Researcher: The target is a fungal cyanate hydratase. The site consists mostly of loops, with some strand and helix residues, and the binder is a 91-residue minibinder.

Target sequence: MSLATLDTSQHPNLPSASATLFKAKAAKKFSFEQIAQHIGRNEVATAAIFYGQAKASPEDITNLASLLGIPQEVLEDQLNGFPDRGKSVEMPPKEPLIYRLYEIVQNYGYAYKAVLNEKFGDGIMSAISFSTKVEKETDADGNNWAVITLRGKWLPFSRF

Starting binder: GDHGYKYIRFEAIINGKIKKFVLEVDEKNVQTEEDKQKTLEEIEKIADEFYEKYKDEGKPDSYLIIYFEFAVAETLQDEMGYEVIEVININ

This is the structural model for those sequences.
């Protein structure tokens, strides 16, 4: 089973913390699931910190530094402030897996909106009061299925 | 009731344009005018830092608005202990 590693050809402008975190992850041979469990965070949120797409709290920094054997002051310096989010992200994405996620929104976004509006009325689903998880299901024929769950608080527009 | 501060309106300059936002937090986080002013002061610091980080990137308004909303939410959660429910651009 192959663990996620940093591919700099796909993310040329990632912050310095990304290289530091991925190097230590590789040295310890930890999966994101293992890191997430140790630091008390969601698995996808943990990976997002590694890619500079989510802010690490002071507790996250302390727990990551301890778990990964990184000097705390190094990680504090590299993760100071809010992340350099989205600086290297191009849309539509060129990475094939990410492109398929983009394609789902392009093909089905208005269908999702219609169904959501019937269930909830006019409004949005928060991407801030939000969590997501990735699961693997194997069917009776041995085929693997990716299951991505998105859970966001519904915010009616009439609240404004 | 006694919850008149859980919706906080603020402005920031994004790509040279005035953008207007609403912050929704748990009402326990902002109960007084003093709490509101502290929140607005922190948001101003976030906006200044955000501007310096992104001013030369050439990103479209939509990119910067989304990332600024996340920057506000995450920083208020980390620096002030807020439960942030939403940050949303309204213009």
């Amino acid at each position: 089973m192959s663990l996620a590693t940093l591919d700099t050809s796909q993310h040329p402008n990632l912050p310095s913390a990304s290289a530091t975190l991925f190097k230590a992850k590789a040295a310890k041979k930890f999966s994101f699931e293992q890191i997430a469990q140790h630091i008390g965070r969601n698995e996808v949120a943990t990976a997002a910190i590694f890619y500079g797409q989510a802010k690490a709290s002071p507790e996250d920094i302390t727990n990551l530094a301890s778990l990964l054997g990184i000097p705390q002051e190094v990680l504090e310096d590299q993760l100071n402030g809010f992340p350099d989010r989205g600086k290297s992200v191009e849309m539509p994405p060129k990475e094939p897996l990410i492109y398929r996620l983009y394609e789902i929104v392009q093909n089905y976004g208005y269908a999702y909106k219609a169904v959501l509006n019937e269930k909830f009325g006019d409004g949005i689903m928060s991407a801030i009061s939000f969590s997501t998880k990735v699961e693997k299901e194997t069917d009776a024929d041995g085929n693997n299925w990716a299951v991505i769950t998105l859970r966001g608080k519904w915010l009616p527009f009439s609240r404004f | 009731g006694d919850h008149g501060y859980k919706y906080i309106r603020f402005e920031a300059i994004i790509n040279g344009k005035i953008k207007k936002f609403v912050l929704e937090v748990d009402e326990k986080n902002v109960q007084t005018e003093e709490d509101k002013q502290k929140t607005l002061e922190e948001i101003e610091k976030i906006a200044d830092e955000f501007y310096e980080k992104y001013k030369d990137e050439g990103k479209p308004d939509s990119y910067l608005i989304i990332y600024f909303e996340f920057a506000v939410a995450e920083t208020l959660q980390d620096e002030m202990g807020y439960e942030v429910i939403e940050v949303i651009n309204i213009n």

Modeller: All structures and outcomes here are computed predictions, and real binding may differ. Each variant is compared with the baseline, the best design so far. Residues are the binder's unless marked as the target's.

Researcher: What does Y67N+E86D do? Y67, in helix 2, rests against target R85 and G86. E86, in strand 3, hydrogen-bonds to target S126 and touches target L155.

Modeller: Computed binding goes up sharply, and this becomes the baseline. N67 hydrogen-bonds to the backbone of target R85, D86 keeps its partners while fitting closer to target S126, and Y54 and Y63 gain hydrogen bonds to target D84. Shorter side chains may let the surfaces settle together, though neither replacement can be credited alone.

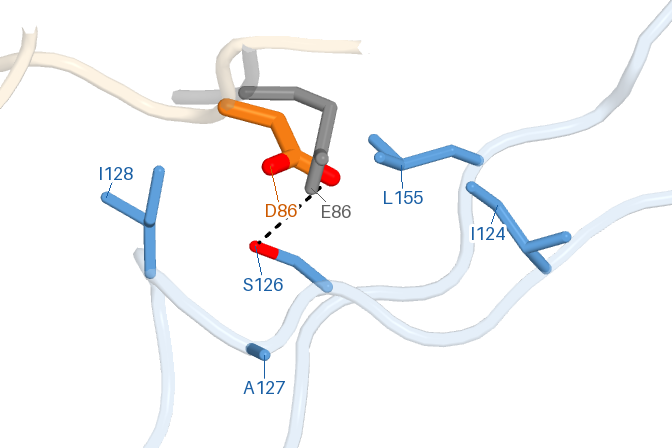
E86D beside target S126 and L155, with the old side chain gray, the new one orange and target residues blue. Each close-up shows one of several predicted models, with close polar atoms joined by dashes; the text goes by what most predictions agree on, which may be fewer bonds.

Researcher: And I88Y, where the strand 3 isoleucine lies against target F160?

Modeller: It is predicted to diminish binding. Y88 finds no lasting target contact, and V84 loses a backbone hydrogen bond to target S129. The larger, more polar ring probably fits this hydrophobic spot poorly.

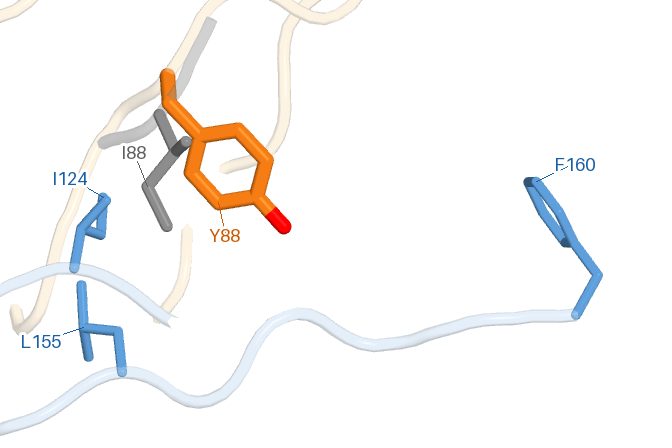
I88Y with target I124, L155 and F160.

Researcher: N67L+D78E changes two helix 2 residues: N67, bonded to the backbone of target R85, and D78, which forms a salt bridge with target K55 and touches target S57 and P58. What happens?

Modeller: The modelled interface deteriorates badly. L67 still touches target R85, but its side chain cannot hydrogen-bond, and E78 meets target K55 without the salt bridge. I85 also loses its backbone pairing with target S129. The missing polar links are a likely cause.

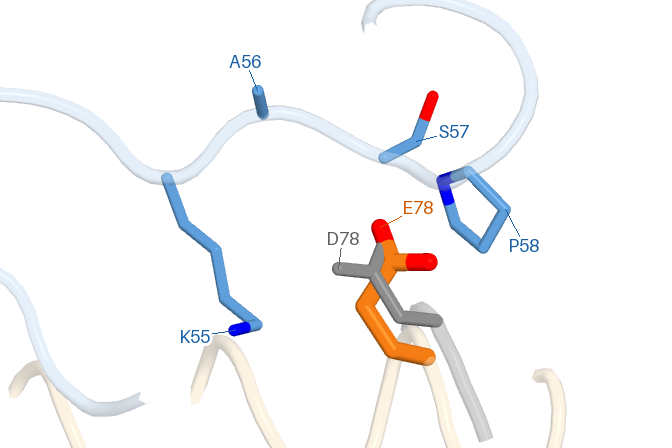
D78E with target K55, S57 and P58.

Researcher: What about K28E+I85V? K28 sits in a loop without steady target contact. I85, in strand 3, makes backbone hydrogen bonds to target S126 and S129 and touches target K153.

Modeller: Computed binding is about level, so the baseline stays. E28 is likewise uninvolved, and V85 keeps the same contacts, presumably because valine also suits a strand and the bonds use its backbone.

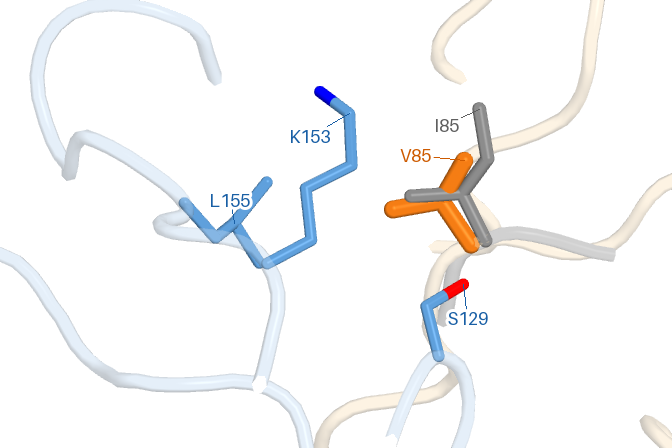
I85V with target S129, K153 and L155.

Researcher: In H3D+E69R, the loop residue H3 has no regular target partner, and E69, in helix 2, only grazes target I128. How does it fare?

Modeller: It is superior by the score, and both replacements are carried forward. D3 has no regular partner in this model, R69 still only grazes target I128, and V84 and I85 each lose a hydrogen bond to target S129, though I85's backbone pairing survives. These contacts do not explain the gain.

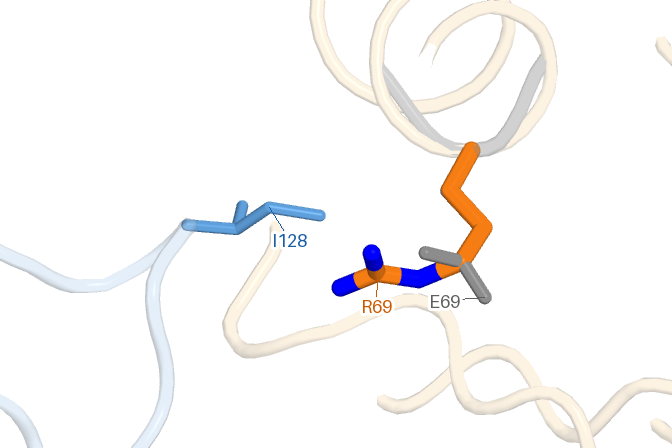
E69R with target I128.

Researcher: And V22A+N67D? V22, in strand 2, touches target F160, while N67 bonds to the backbone of target R85.

Modeller: The pair is predicted to destabilize the complex greatly. A22 still reaches target F160, but D67 loses the backbone bond and puts a negative charge near target D84, whose hydrogen bonds with Y54 and Y63 disappear. Repulsion is a plausible cause, although the smaller A22 may contribute.

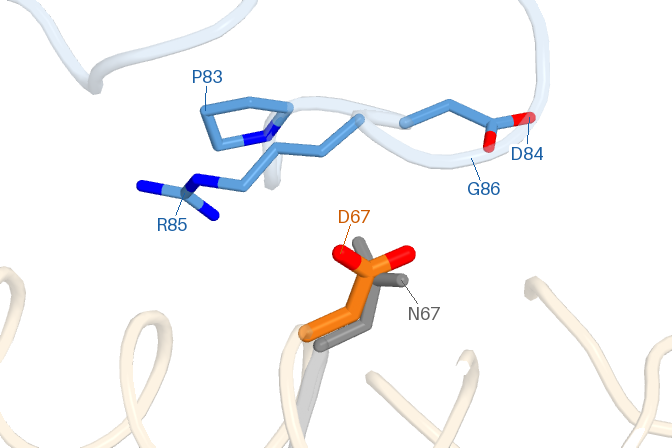
N67D with target D84, R85 and G86.

Researcher: What follows from E49Y+R69F? E49, in helix 1, leans on target F82, and R69 brushes target I128.

Modeller: Computed binding goes down steeply. Y49 and F69 keep those contacts, but I46 and K53 lose interactions with target F82, and F70 parts from target A127. The new rings may disturb how the helices sit, though the contacts give no clear cause.

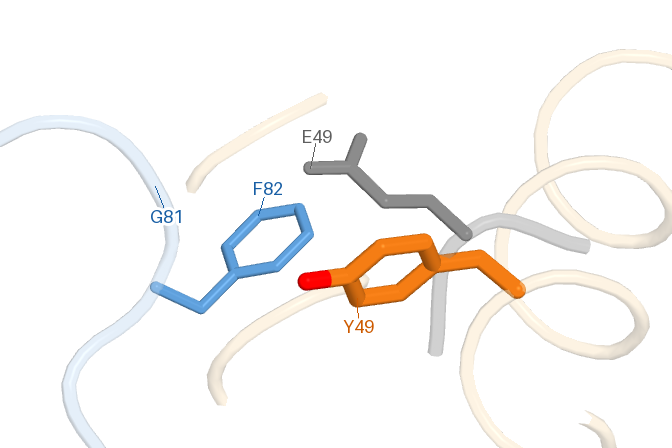
E49Y with target G81 and F82.

Researcher: Consider F70Y+I85V. F70, in helix 2, nestles against target R85, A127 and I128. I85 bonds through its backbone to target S126 and S129 and touches target K153.

Modeller: The score hardly moves, and neither replacement is kept. Y70 retains target R85 and I128 and hydrogen-bonds to the backbone of target A127, while V85 preserves isoleucine's contacts. Both changes seem conservative enough to maintain the fit.

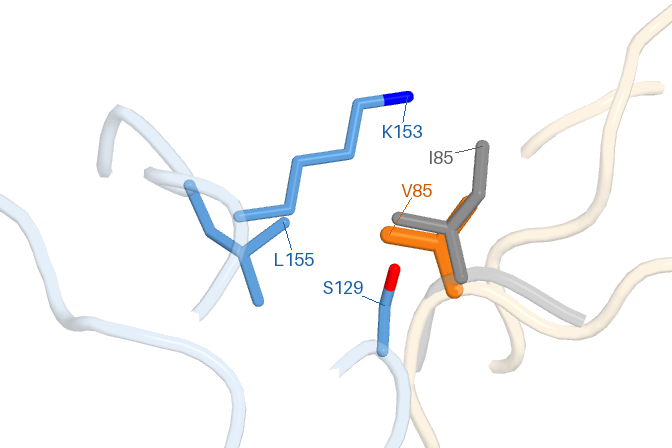
I85V, made alongside F70Y, with target S129, K153 and L155.

Researcher: What does E24A do? That strand 2 glutamate makes only marginal contact with target L155.

Modeller: It is predicted to boost binding and joins the baseline. A24 remains marginal, but E83 gains a salt bridge with target K153 and I85 reaches target L155, while some helix 2 contacts lapse. Removing a charge beside a hydrophobic leucine may help the sheet settle.

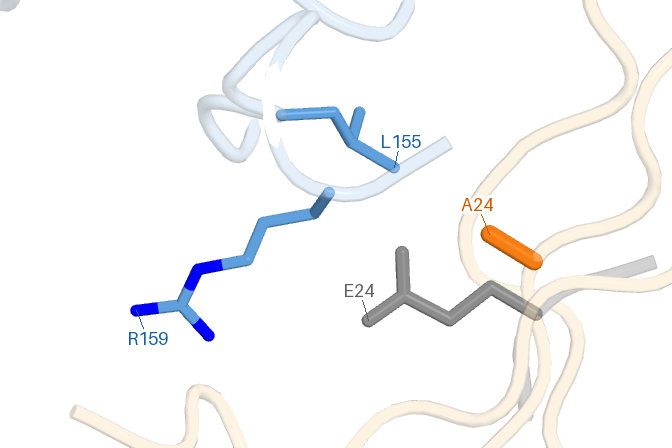
E24A with target L155 and R159.

Researcher: And F70I+D86T? F70 now contacts target R85 and I128, and D86 contacts target S126 and L155.

Modeller: That variant is far inferior by the score. I70 keeps target R85 but loses target I128, and T86 trades target S126 for target F160. An aromatic ring may be needed to span the two target loops, but the effect of T86 cannot be separated out.

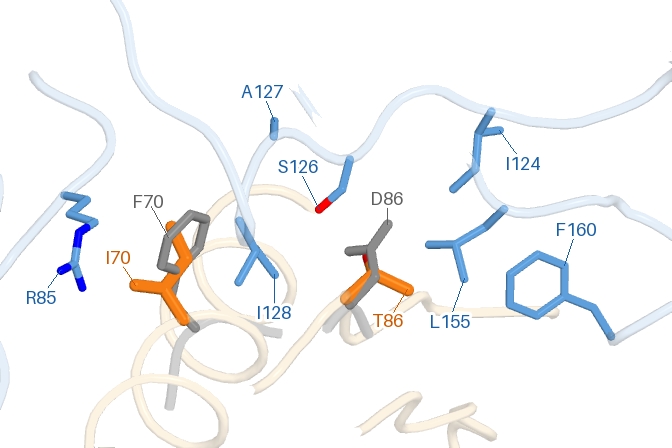
F70I+D86T with target R85, S126, I128, L155 and F160.

Researcher: How about D3E+R9V? In this baseline D3 forms a salt bridge with target R159, and R9, in strand 1, skims target F160.

Modeller: Predicted binding is essentially unchanged, and the baseline stands. E3 only brushes target R159, V9 has no stable target contact, and I88 picks up target L155. Either the lost contacts matter little or the changes offset each other.

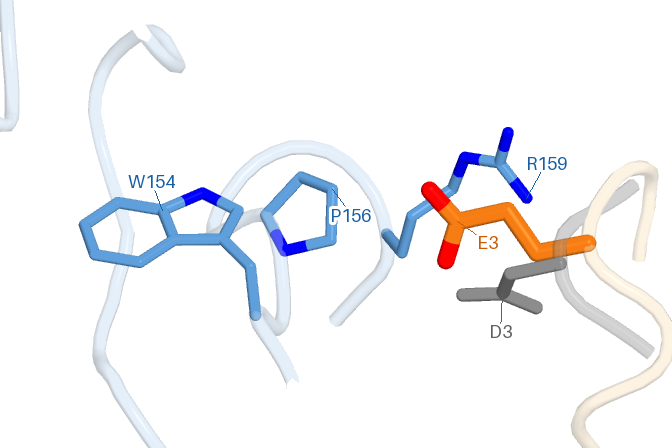
D3E with target W154, P156 and R159.

Researcher: R9P+I88R replaces that same R9 along with I88, which sits against target F160. What is the result?

Modeller: It is predicted to diminish binding severely. The binder cannot be placed reliably, so its new contacts are unknown. Proline may disrupt strand 1, and arginine would bring charge to a hydrophobic patch.

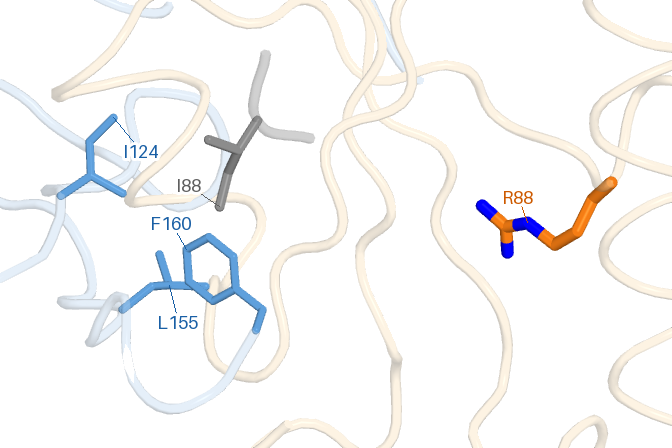
I88R with target I124, L155 and F160, the variant overlaid on the baseline's pose.

Researcher: What about Y54T+N67G? Y54, in helix 1, touches and hydrogen-bonds to target D84, and N67 bonds to the backbone of target R85.

Modeller: The modelled interface deteriorates greatly. Neither T54 nor G67 holds a target contact, and Y63 also loses its bond to target D84. Both new residues are probably too small to reach this loop, and glycine may loosen the helix.

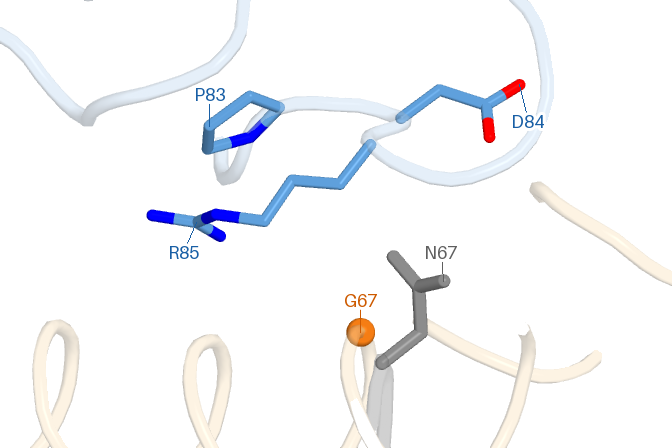
N67G with target P83, D84 and R85.

Researcher: And Y54H+Y63D? Both tyrosines hydrogen-bond to target D84, and Y63, in helix 2, also lies along target R85, G86 and K87.

Modeller: Computed binding goes down. H54 has no consistent target contact, and D63 scarcely reaches the loop. K59 and N67 engage target D84 instead, which may partly make up for the missing hydroxyls and rings.

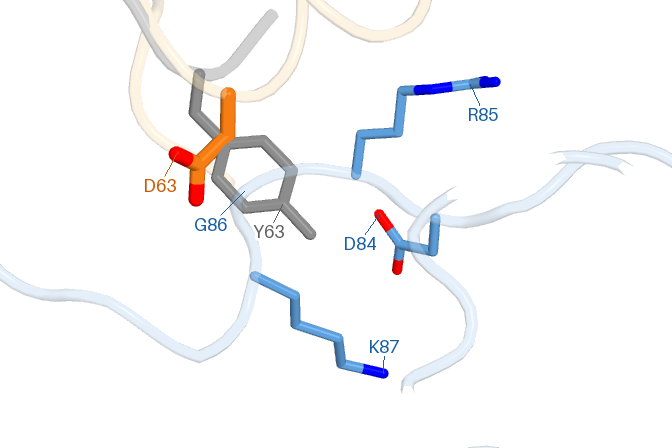
Y63D with target D84, R85, G86 and K87.

Researcher: What does F70Y do alone, where phenylalanine touches target R85 and I128?

Modeller: It comes out about even by the score, so F70 stays. Y70 keeps both contacts and adds a hydrogen bond to the backbone of target A127. That bond may only repay the cost of taking the hydroxyl out of water.

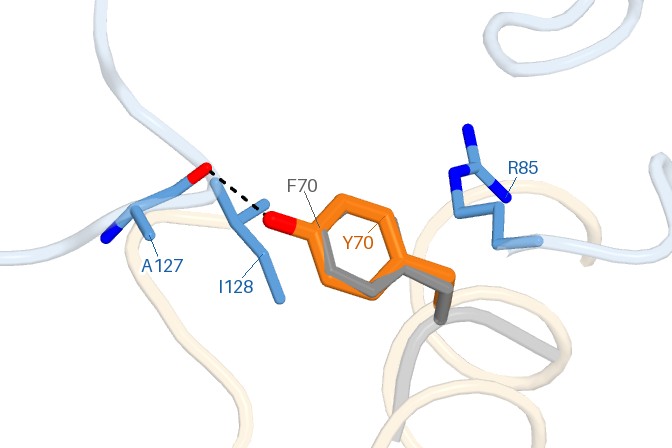
F70Y with target R85, A127 and I128.

Researcher: How does Y7V+E74Y fare? Y7, in strand 1, covers target L155, R159 and F160. E74, in helix 2, touches target K55 and forms a salt bridge with target R85.

Modeller: It is predicted to destabilize the complex substantially. V7 retains only target R159, Y74 exchanges the salt bridge for a hydrogen bond, and E83 loses its bridge to target K153. Reduced hydrophobic cover and charge pairing probably outweigh Y5's new contacts with target L155 and R159.

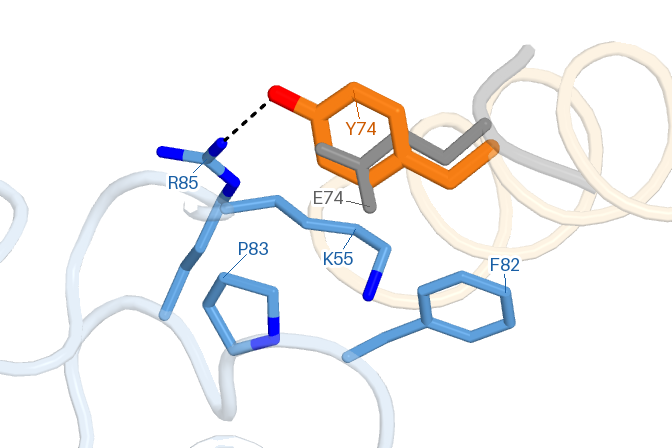
E74Y with target K55, F82 and R85.

Researcher: And D2E, at a loop position just within reach of target R159?

Modeller: Computed binding holds about steady, and the replacement is not kept. The longer E2 lies against target R159 and forms a salt bridge, but such a pair may be worth little at a presumably flexible chain end.

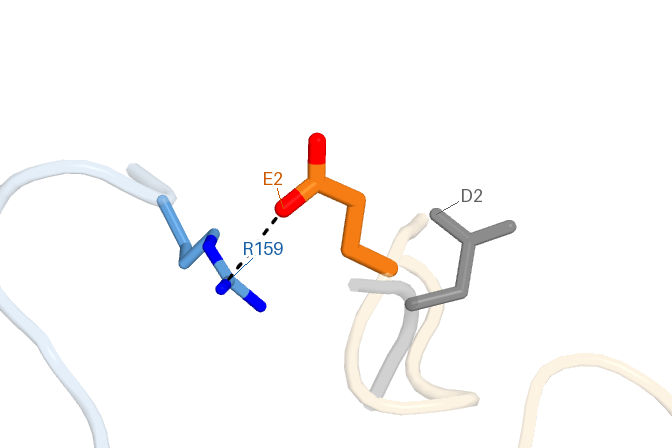
D2E with target R159.

Researcher: Which design is best overall?

Modeller: The one carrying H3D+E24A+Y67N+E69R+E86D, which is far superior to the start by the score and has a confidently predicted interface.

Its sequence: GDDGYKYIRFEAIINGKIKKFVLAVDEKNVQTEEDKQKTLEEIEKIADEFYEKYKDEGKPDSYLIINFRFAVAETLQDEMGYEVIDVININ

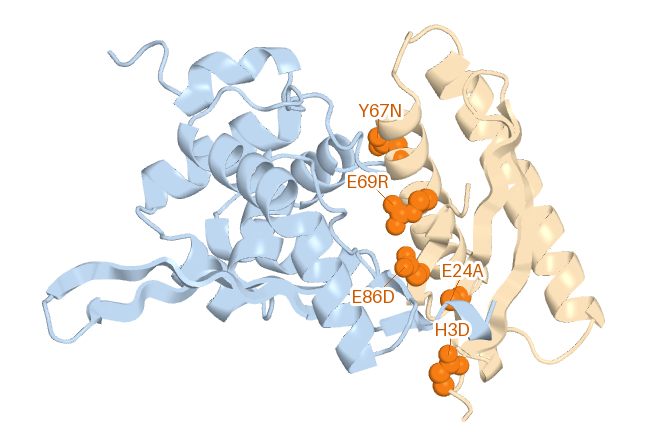
The whole final complex, with the target pale blue, the binder pale orange and side chains that differ from the start as orange spheres.

Researcher: What does this target want from a binder?

Modeller: The predictions favor neutral hydrogen-bonding side chains facing target D84 and R85: tyrosines at 54 and 63 and asparagine at 67. Along helix 2, they favor phenylalanine or tyrosine at 70, spanning target R85 and I128, with the acids E74 and D78 paired to target R85 and K55 respectively.

On the sheet, they favor isoleucine or valine at 85, bonded through its backbone to target S126 and S129, with aspartate at 86. The target's hydrophobic L155 and F160 appear to suit Y7, V22 and I88, with a small, uncharged A24 nearby.

They disfavor acids at 63 or 67, smaller residues at 7, 54 or 70, tyrosine or arginine at 88, proline in strand 1, and aromatic rings at 49 and 69 together, though most of this rests on paired replacements. An extra hydrogen bond or peripheral salt bridge does not necessarily raise predicted binding.